Reshaping a helical minibinder against a bacterial universal stress protein

The target was a bacterial universal stress protein, from a family associated with survival under adverse conditions.

Target sequence: MKKISRILYATDFSESSAPAAEYALTLAQLAGADIHVLHVIGELEDKRRGRIPPEAFELFEKEIEVHVVKEMDQFCRQHLRDEVRYTTETTIGKPFQVILATARSQNADLIVMGTHGRTGIEHVLMGSTAERVVRRSPIPVLTVPCHDGK

The site ran from a loop carrying Arg49, Arg51, Ile52 and Pro53 along a helical stretch, hydrophobic at first (Ala56, Phe57, Leu59, Phe60) and then largely polar (Glu63, His67, Lys70, Glu71, Gln74). A second loop, Arg118 to Glu122, lay alongside. The binder, a 91-residue miniprotein, faced the site with its first and third helices.

Starting binder: HKEEIEEEVDKEIKELLIRLVEILKKVRKLDKKDIKEYKKYYKEFKKVMKELDEIVEENNPDEEDIEFLKELFDFFERIFEYTYREMIKNQ

Co-folded model of the target and the binder:
Amino acid sequence: MKKISRILYATDFSESSAPAAEYALTLAQLAGADIHVLHVIGELEDKRRGRIPPEAFELFEKEIEVHVVKEMDQFCRQHLRDEVRYTTETTIGKPFQVILATARSQNADLIVMGTHGRTGIEHVLMGSTAERVVRRSPIPVLTVPCHDGK
Amino acid sequence: HKEEIEEEVDKEIKELLIRLVEILKKVRKLDKKDIKEYKKYYKEFKKVMKELDEIVEENNPDEEDIEFLKELFDFFERIFEYTYREMIKNQ
Repeated sequence: MKKISRILYATDFSESSAPAAEYALTLAQLAGADIHVLHVIGELEDKRRGRIPPEAFELFEKEIEVHVVKEMDQFCRQHLRDEVRYTTETTIGKPFQVILATARSQNADLIVMGTHGRTGIEHVLMGSTAERVVRRSPIPVLTVPCHDGK
Repeated sequence: HKEEIEEEVDKEIKELLIRLVEILKKVRKLDKKDIKEYKKYYKEFKKVMKELDEIVEENNPDEEDIEFLKELFDFFERIFEYTYREMIKNQ
């Protein structure tokens, strides 16, 4: 029987990712698992981005990390609400690569994520990050659609 | 003249990005009573992003440049939204 003890929840802090947080919370409570919450800072992944000078990335890195830590704290208080044991991580890099690497390093049994990022393009079945994670993950991936009940 | 034009474009882009960093520093220091400053910084952010979009679009952007600008805009929108939520939760 497969045991779920550690869930990796990848989030971009958007409201479209909130349904995935609820599923991660529910599954963690049912299984007695803890959650490792991951946010990937993709904006700083490649310092050689076209016209963007390298020293600008260094300035952004410092301020972005401070803001992301605060944003993670707010997101977890709002959506996990101390109802589960959780740890948090923010990491610079390509989202799908960091998600897969973190799942390995954290010994995750399940990855939970939304199907789409912040743009939430409804006519597209799955965003590129989710598609790449699903295709390459050696462990189960639960992809959660955003709510379209406006 | 190509090399001089590219260097000047790179310098202008860097200056705009530095202005964005300064906005992040100011937003980080906002307190719950600073709604007037919040609105001021949001307007400054929108202005700088428009200038950045224009200069990049005028200088043969590749797909990675366009993607970076979209990600940067989304990041700032997220920071302003999170900051607003922090400001109102104690009022």

Nothing was measured at the bench: every structure and outcome here came from computational prediction. All replacements were in the binder, and each mutant was built on the current lead and compared with it.

1. The first mutant was Arg28Asn + Ile79Val. Arg28, on helix 1, had formed a salt bridge with target Glu63 and touched Val66 and Lys70; Ile79, on helix 3, lay against target His67. Once the pair was introduced, the design became a tighter binder in the prediction, and it took over as the current lead. Asn28 hydrogen-bonded to both the side chain and the backbone of Glu63. Val79 stayed on His67, joined by binder Phe75 and Tyr82, while Leu24 let go of it. Shorter side chains may have let the helices settle more snugly, though neither replacement could be credited alone.

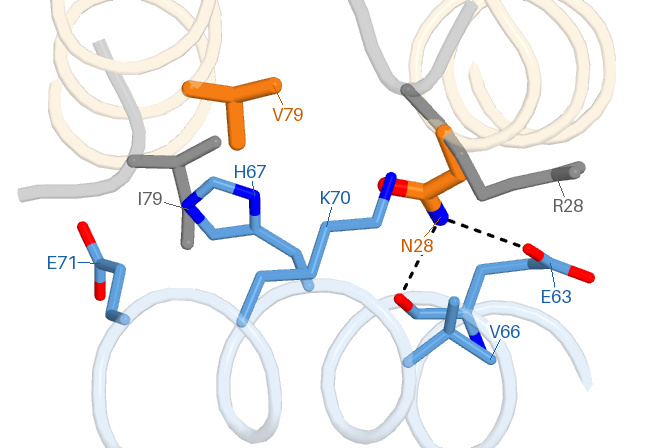
Arg28Asn + Ile79Val near target Glu63, Val66, His67 and Lys70, with old side chains in gray, new ones in orange and target residues in blue. Dashes in these pictures mark polar contacts in a single prediction; the discussion ignores those that don't recur across predictions.

2. In Leu24Ile + Lys25Gln + Phe75Met, the first two positions had rested on target Glu63, and Phe75 on target Ile64 and His67. The combination was a major setback for predicted binding. No reliable placement of the binder emerged, so there were no new contacts to inspect. Losing the flat ring at 75, or putting a β-branched residue into the helix at 24, might have spoiled the fit.

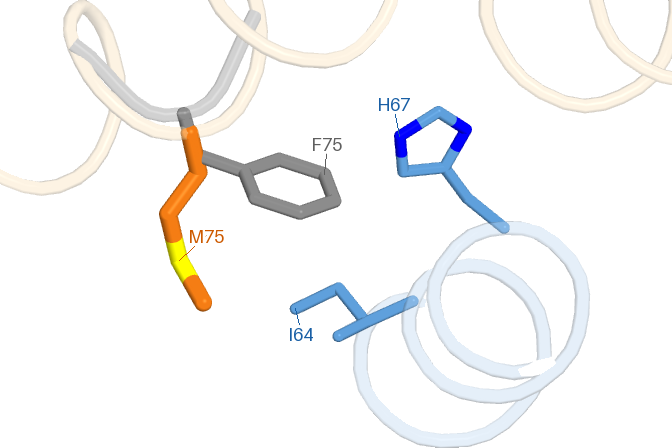
Phe75Met overlaid on the lead's pose, with target Ile64 and His67.

3. Arg78Met + Tyr82Trp altered helix 3. Arg78 had paired with target Glu71 while sitting near the like charge of Arg118, and Tyr82 had spread across target His67, Lys70, Glu71 and Gln74. Relative to the current lead, the mutant greatly weakened the modelled association. Its position on the target was uncertain. Methionine could not make the salt bridge, and the indole may have been too large for the space at 82.

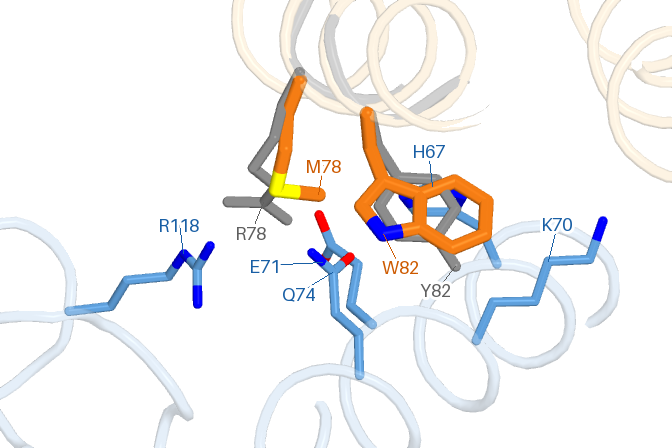
Arg78Met + Tyr82Trp overlaid on the lead's pose, with target His67, Lys70, Glu71, Gln74 and Arg118.

4. Next came Ile18Phe + Glu64Tyr. Ile18 had no consistent contact in the lead, whereas Glu64 made backbone-mediated hydrogen bonds with target Arg48 and Arg49. Predicted affinity roughly matched that of the current lead, which was retained. Phe18 reached target Glu55, Ala56 and Leu59, and Tyr64 lay against Arg49. The added packing at the rim perhaps only made up for the lost hydrogen bonds.

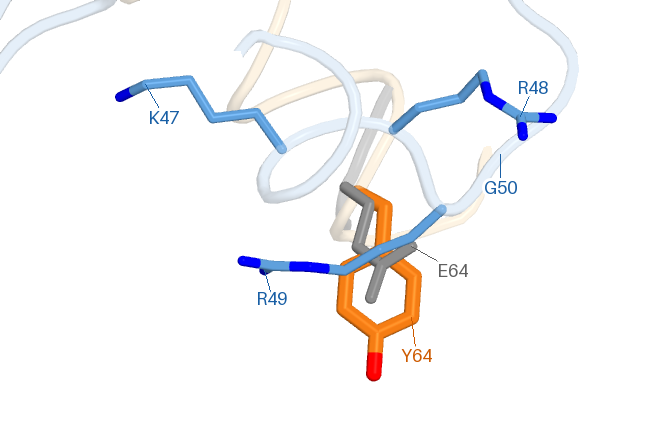
Glu64Tyr beside target Lys47, Arg48, Arg49 and Gly50.

5. Asn28His + Val79Arg + Glu86Met replaced the asparagine bonded to target Glu63, the valine on His67, and a glutamate that only grazed Gln74. With these in place, the design was expected to be a much weaker binder. It could not be docked with any certainty. Plausibly, histidine could not reproduce the asparagine's hydrogen bonds, or a long, charged arginine did not fit against His67.

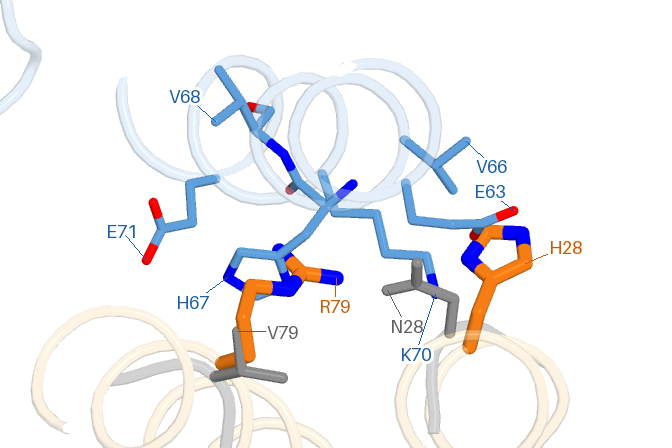
Asn28His + Val79Arg overlaid on the lead's pose, with target Glu63, Val66, His67 and Lys70.

6. Leu17Trp + Val21Glu + Glu64Trp involved the hydrophobic patch, where Leu17 had touched target Ile52, Ala56 and Phe60, and Val21 had touched Leu59 and Phe60. Glu64 was bonded to the Arg48–Arg49 loop. The set proved a setback for computed binding. Trp17 lay on Pro53 and Ala56, Glu21 kept only Leu59, and Trp64 met Arg51. Binder positions 17, 20 and 21 all lost Phe60, which suggested that an oversized ring and a carboxylate were poor partners for this nonpolar surface.

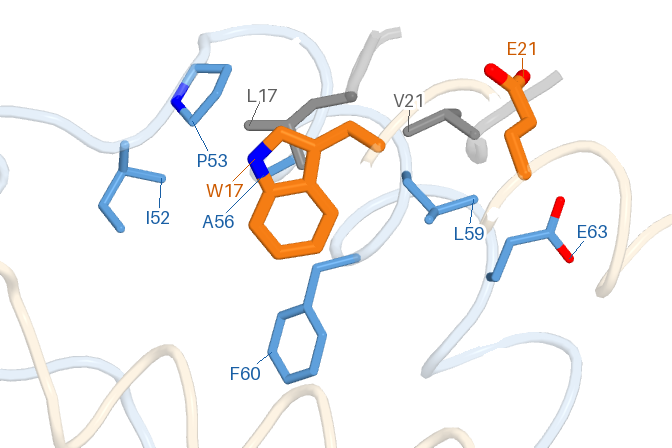
Leu17Trp + Val21Glu with target Ile52, Pro53, Ala56, Leu59 and Phe60.

7. In Glu6Lys + Lys29Arg + Val79Tyr, the first two residues had merely brushed target Arg51 and Lys70, respectively, while Val79 sat on His67. The mutant sharply weakened the predicted association. No dependable complex was obtained. Crowding by tyrosine was the likeliest cause, since the other positions were peripheral, although a lysine near Arg51 could also have been unfavorable.

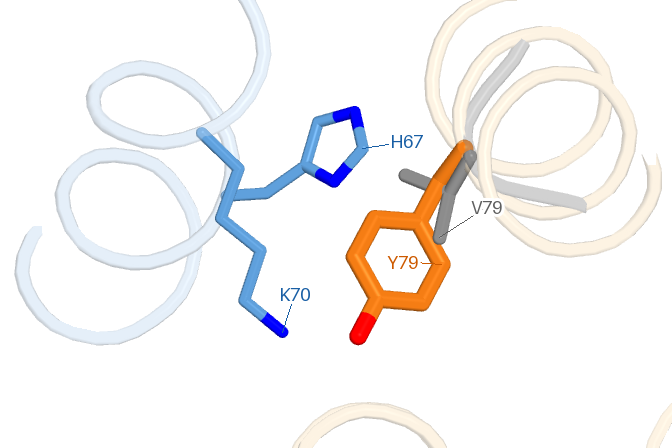
Val79Tyr overlaid on the lead's pose, with target His67 and Lys70.

8. Arg78Glu + Val79Leu reversed the charge that lay between target Glu71 and Arg118 and enlarged the residue on His67. Modelled affinity decreased relative to the current lead. Glu78 formed a salt bridge with Arg118 in place of the one to Glu71, and Leu79 still touched His67, but binder Tyr82 lost target Gln74. The exchange of ion pairs may have gained little, while leucine perhaps nudged helix 3 outward.

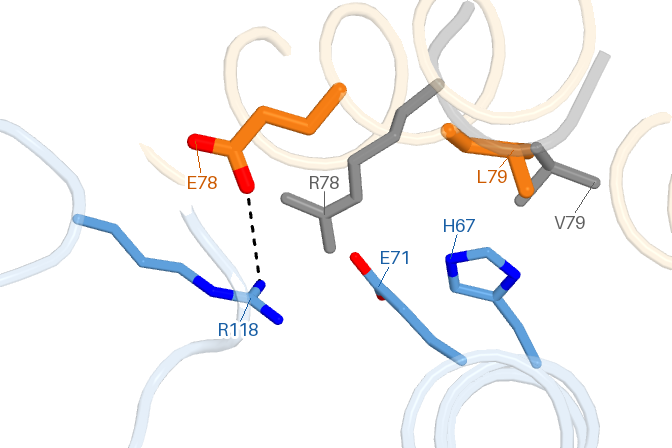
Arg78Glu + Val79Leu with target His67, Glu71 and Arg118.

9. Asn28Leu + Arg78Gln + Tyr82Gln changed the hydrogen-bonding partner of target Glu63, the ionic partner of Glu71, and the ring stretching from His67 to Gln74. Once they were introduced, the design became a far weaker binder by prediction. No convincing binding mode remained. Removing several kinds of interaction from the polar stretch was probably too much, but their separate costs were unknown.

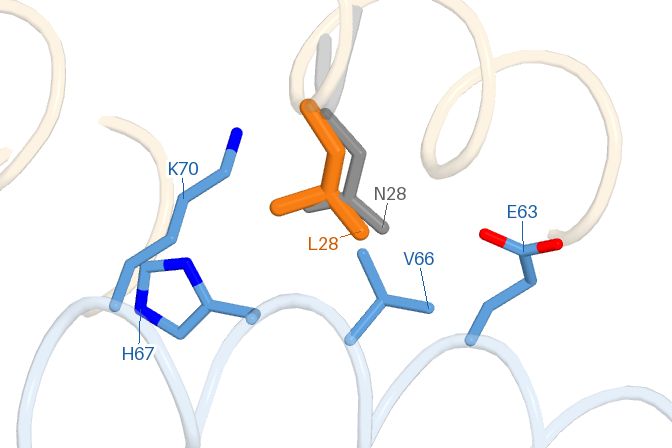
Asn28Leu overlaid on the lead's pose, with target Glu63, Val66, His67 and Lys70.

10. Ile13Glu + Glu64Asp concerned the loop end of the site, where Ile13 had skimmed target Ile52 and Glu64 had bonded to Arg48 and Arg49. This was an essentially neutral change for predicted binding, and the lead stood. The binder shifted: Asp64 paired with target Lys47, Glu13 hardly reached Arg51, and binder Asp10 lost its salt bridge to Arg51. Leu17 moved off target Ala56 and Phe60 toward Pro53, while Leu24 picked up Phe60. Gains and losses apparently cancelled.

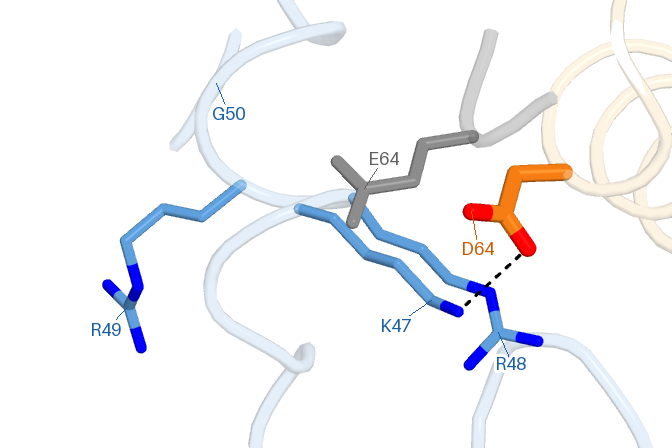
Glu64Asp beside target Lys47, Arg48, Arg49 and Gly50.

11. In Leu17Phe + Asp65Leu, Leu17 had touched target Ile52, Ala56 and Phe60, and Asp65 had contacted Gly50 and the backbone of Arg51. The pair strengthened the computed association and became the current lead. Phe17 kept the leucine's partners and added Phe57, while Leu65 rested on Arg51. Elsewhere, binder Leu24 replaced Leu20 on Phe60, and binder Phe68 and Glu71 reached target Ile121. A phenyl ring seemed to fill the patch better than leucine, without the bulk of tryptophan.

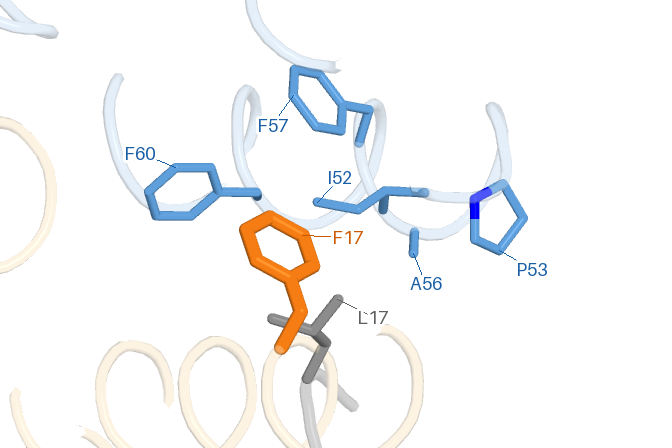
Leu17Phe with target Ile52, Pro53, Ala56, Phe57 and Phe60.

12. Val21Ile + Glu64Tyr + Leu65Asp followed. Val21 had lain on target Leu59 and Phe60, Glu64 now on Arg49, and Leu65 on Arg51. Predicted affinity fell below that of the current lead. Ile21 added Ala56 and Asp65 formed a salt bridge with Arg51, but Tyr64 made only glancing contact with Arg48. Binder Asp10 lost its bridge to Arg51, Phe17 lost target Phe57, and binder Glu71 lost Ile121. These indirect losses may have outweighed the local gains.

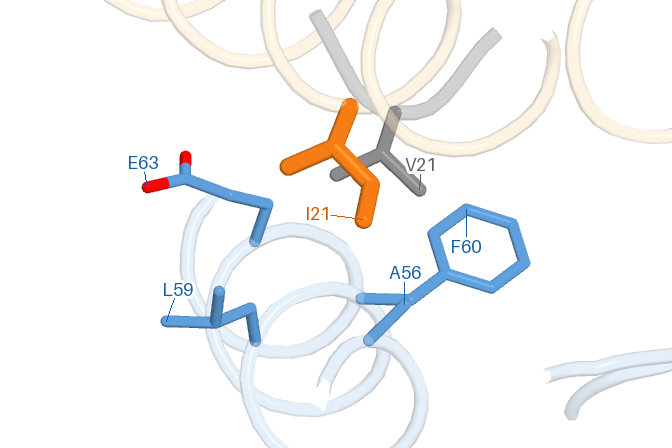
Val21Ile with target Ala56, Leu59, Phe60 and Glu63.

13. Lys25Arg + Tyr82Glu replaced the lysine on target Glu63 and the ring covering His67, Lys70, Glu71 and Gln74. Together they gave a much weaker binder in the model. Arg25 gained a salt bridge with Glu63, but Glu82 retained only target Glu71, a like charge. Binder Phe17 also lost Phe57, and Phe68 lost Ile121. Trading broad ring packing for repulsion was the probable cause.

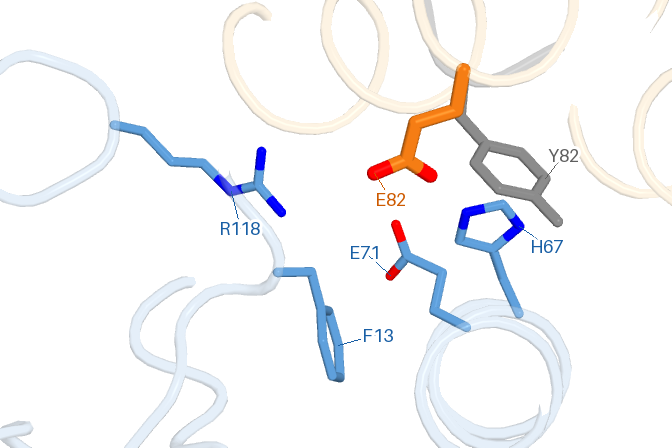
Tyr82Glu, with the earlier binder overlaid on the new pose, near target His67, Glu71 and Arg118.

14. In Asp10Met + Phe17Val + Glu64Tyr, Asp10 had been paired with target Arg51, Phe17 had nestled among Ile52, Ala56, Phe57 and Phe60, and Glu64 had touched Arg49. The replacements set predicted binding back. Met10 touched Arg51 without an ion pair, Tyr64 moved to Lys47, and Val17 scarcely reached Ile52. Helix 3 lost contacts with Ile121 and Phe60, although binder Arg78 gained bridges to target Glu43 and Glu71. Valine was presumably too small to occupy the patch.

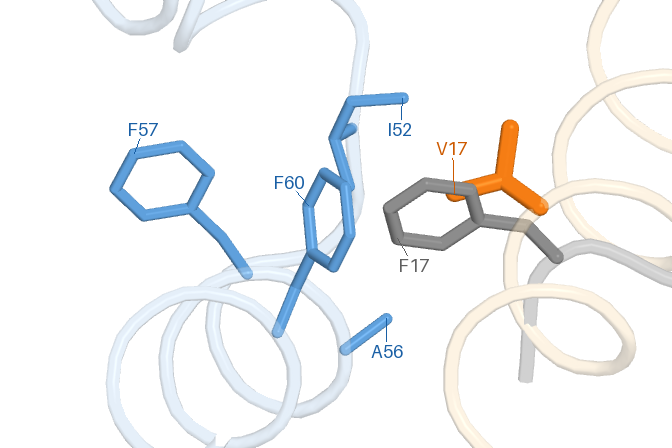
Phe17Val with target Ile52, Ala56, Phe57 and Phe60.

15. Val21Ile + Leu65Asp + Tyr82Phe changed the valine on target Leu59 and Phe60, the leucine on Arg51, and the tyrosine that lay from His67 to Gln74 and hydrogen-bonded to the Lys70 backbone. The mutant strengthened the predicted association and became the current lead. Ile21 added Ala56, Asp65 paired with Arg51, and Phe82 preserved the ring's packing without the hydrogen bond; binder Phe68 lost Ile121. Mutant 12 shared the first two replacements, so the difference lay in gaining Phe82, keeping Glu64, or both.

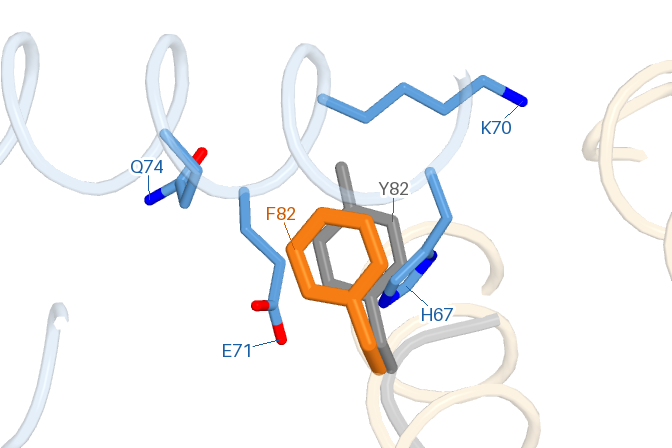
Tyr82Phe with target His67, Lys70, Glu71 and Gln74.

Mutant 15 was the best design overall, with a confidently modelled interface and far better predicted binding than the start. It carried Leu17Phe + Val21Ile + Arg28Asn + Ile79Val + Tyr82Phe, position 65 having returned to aspartate.

Final binder: HKEEIEEEVDKEIKELFIRLIEILKKVNKLDKKDIKEYKKYYKEFKKVMKELDEIVEENNPDEEDIEFLKELFDFFERVFEFTYREMIKNQ

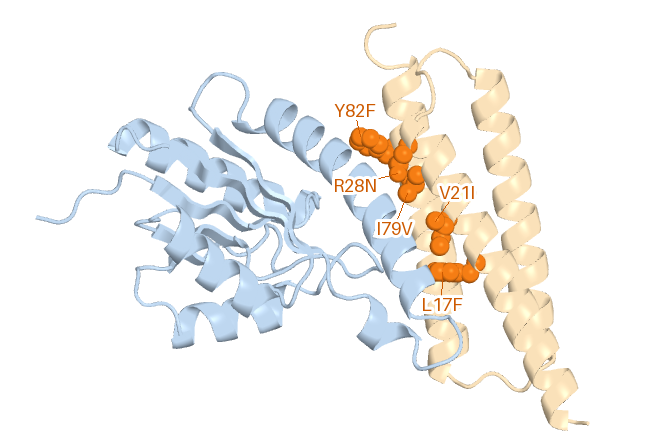
The whole final complex, with the target in pale blue, the binder in pale orange and side chains that differ from the start as orange spheres.

Because replacements always came in groups, the preferences at single positions remained inferences. The predictions favored a hydrophobic cover for the target's Ile52–Phe60 patch: phenylalanine at binder position 17 and isoleucine or valine at 21, with Leu24, Leu72, Phe75 and Phe76 also gathered around Phe60. Along the polar stretch, they favored asparagine at 28 to hydrogen-bond with target Glu63, a small valine at 79 against His67, and a six-membered aromatic ring at 82, whose hydroxyl appeared dispensable. At the edges, the best design paired binder Asp65 with target Arg51, binder Glu71 with Lys47, and Arg78 with Glu122, although leucine was also accommodated at 65. The predictions argued against tryptophan or valine at 17, a carboxylate at 21 or 82, and bulky residues at 79. Every mutant that gave up Asn28, Phe75 or Arg78 also fared worse, and aromatics at 64 never appeared in an improved design.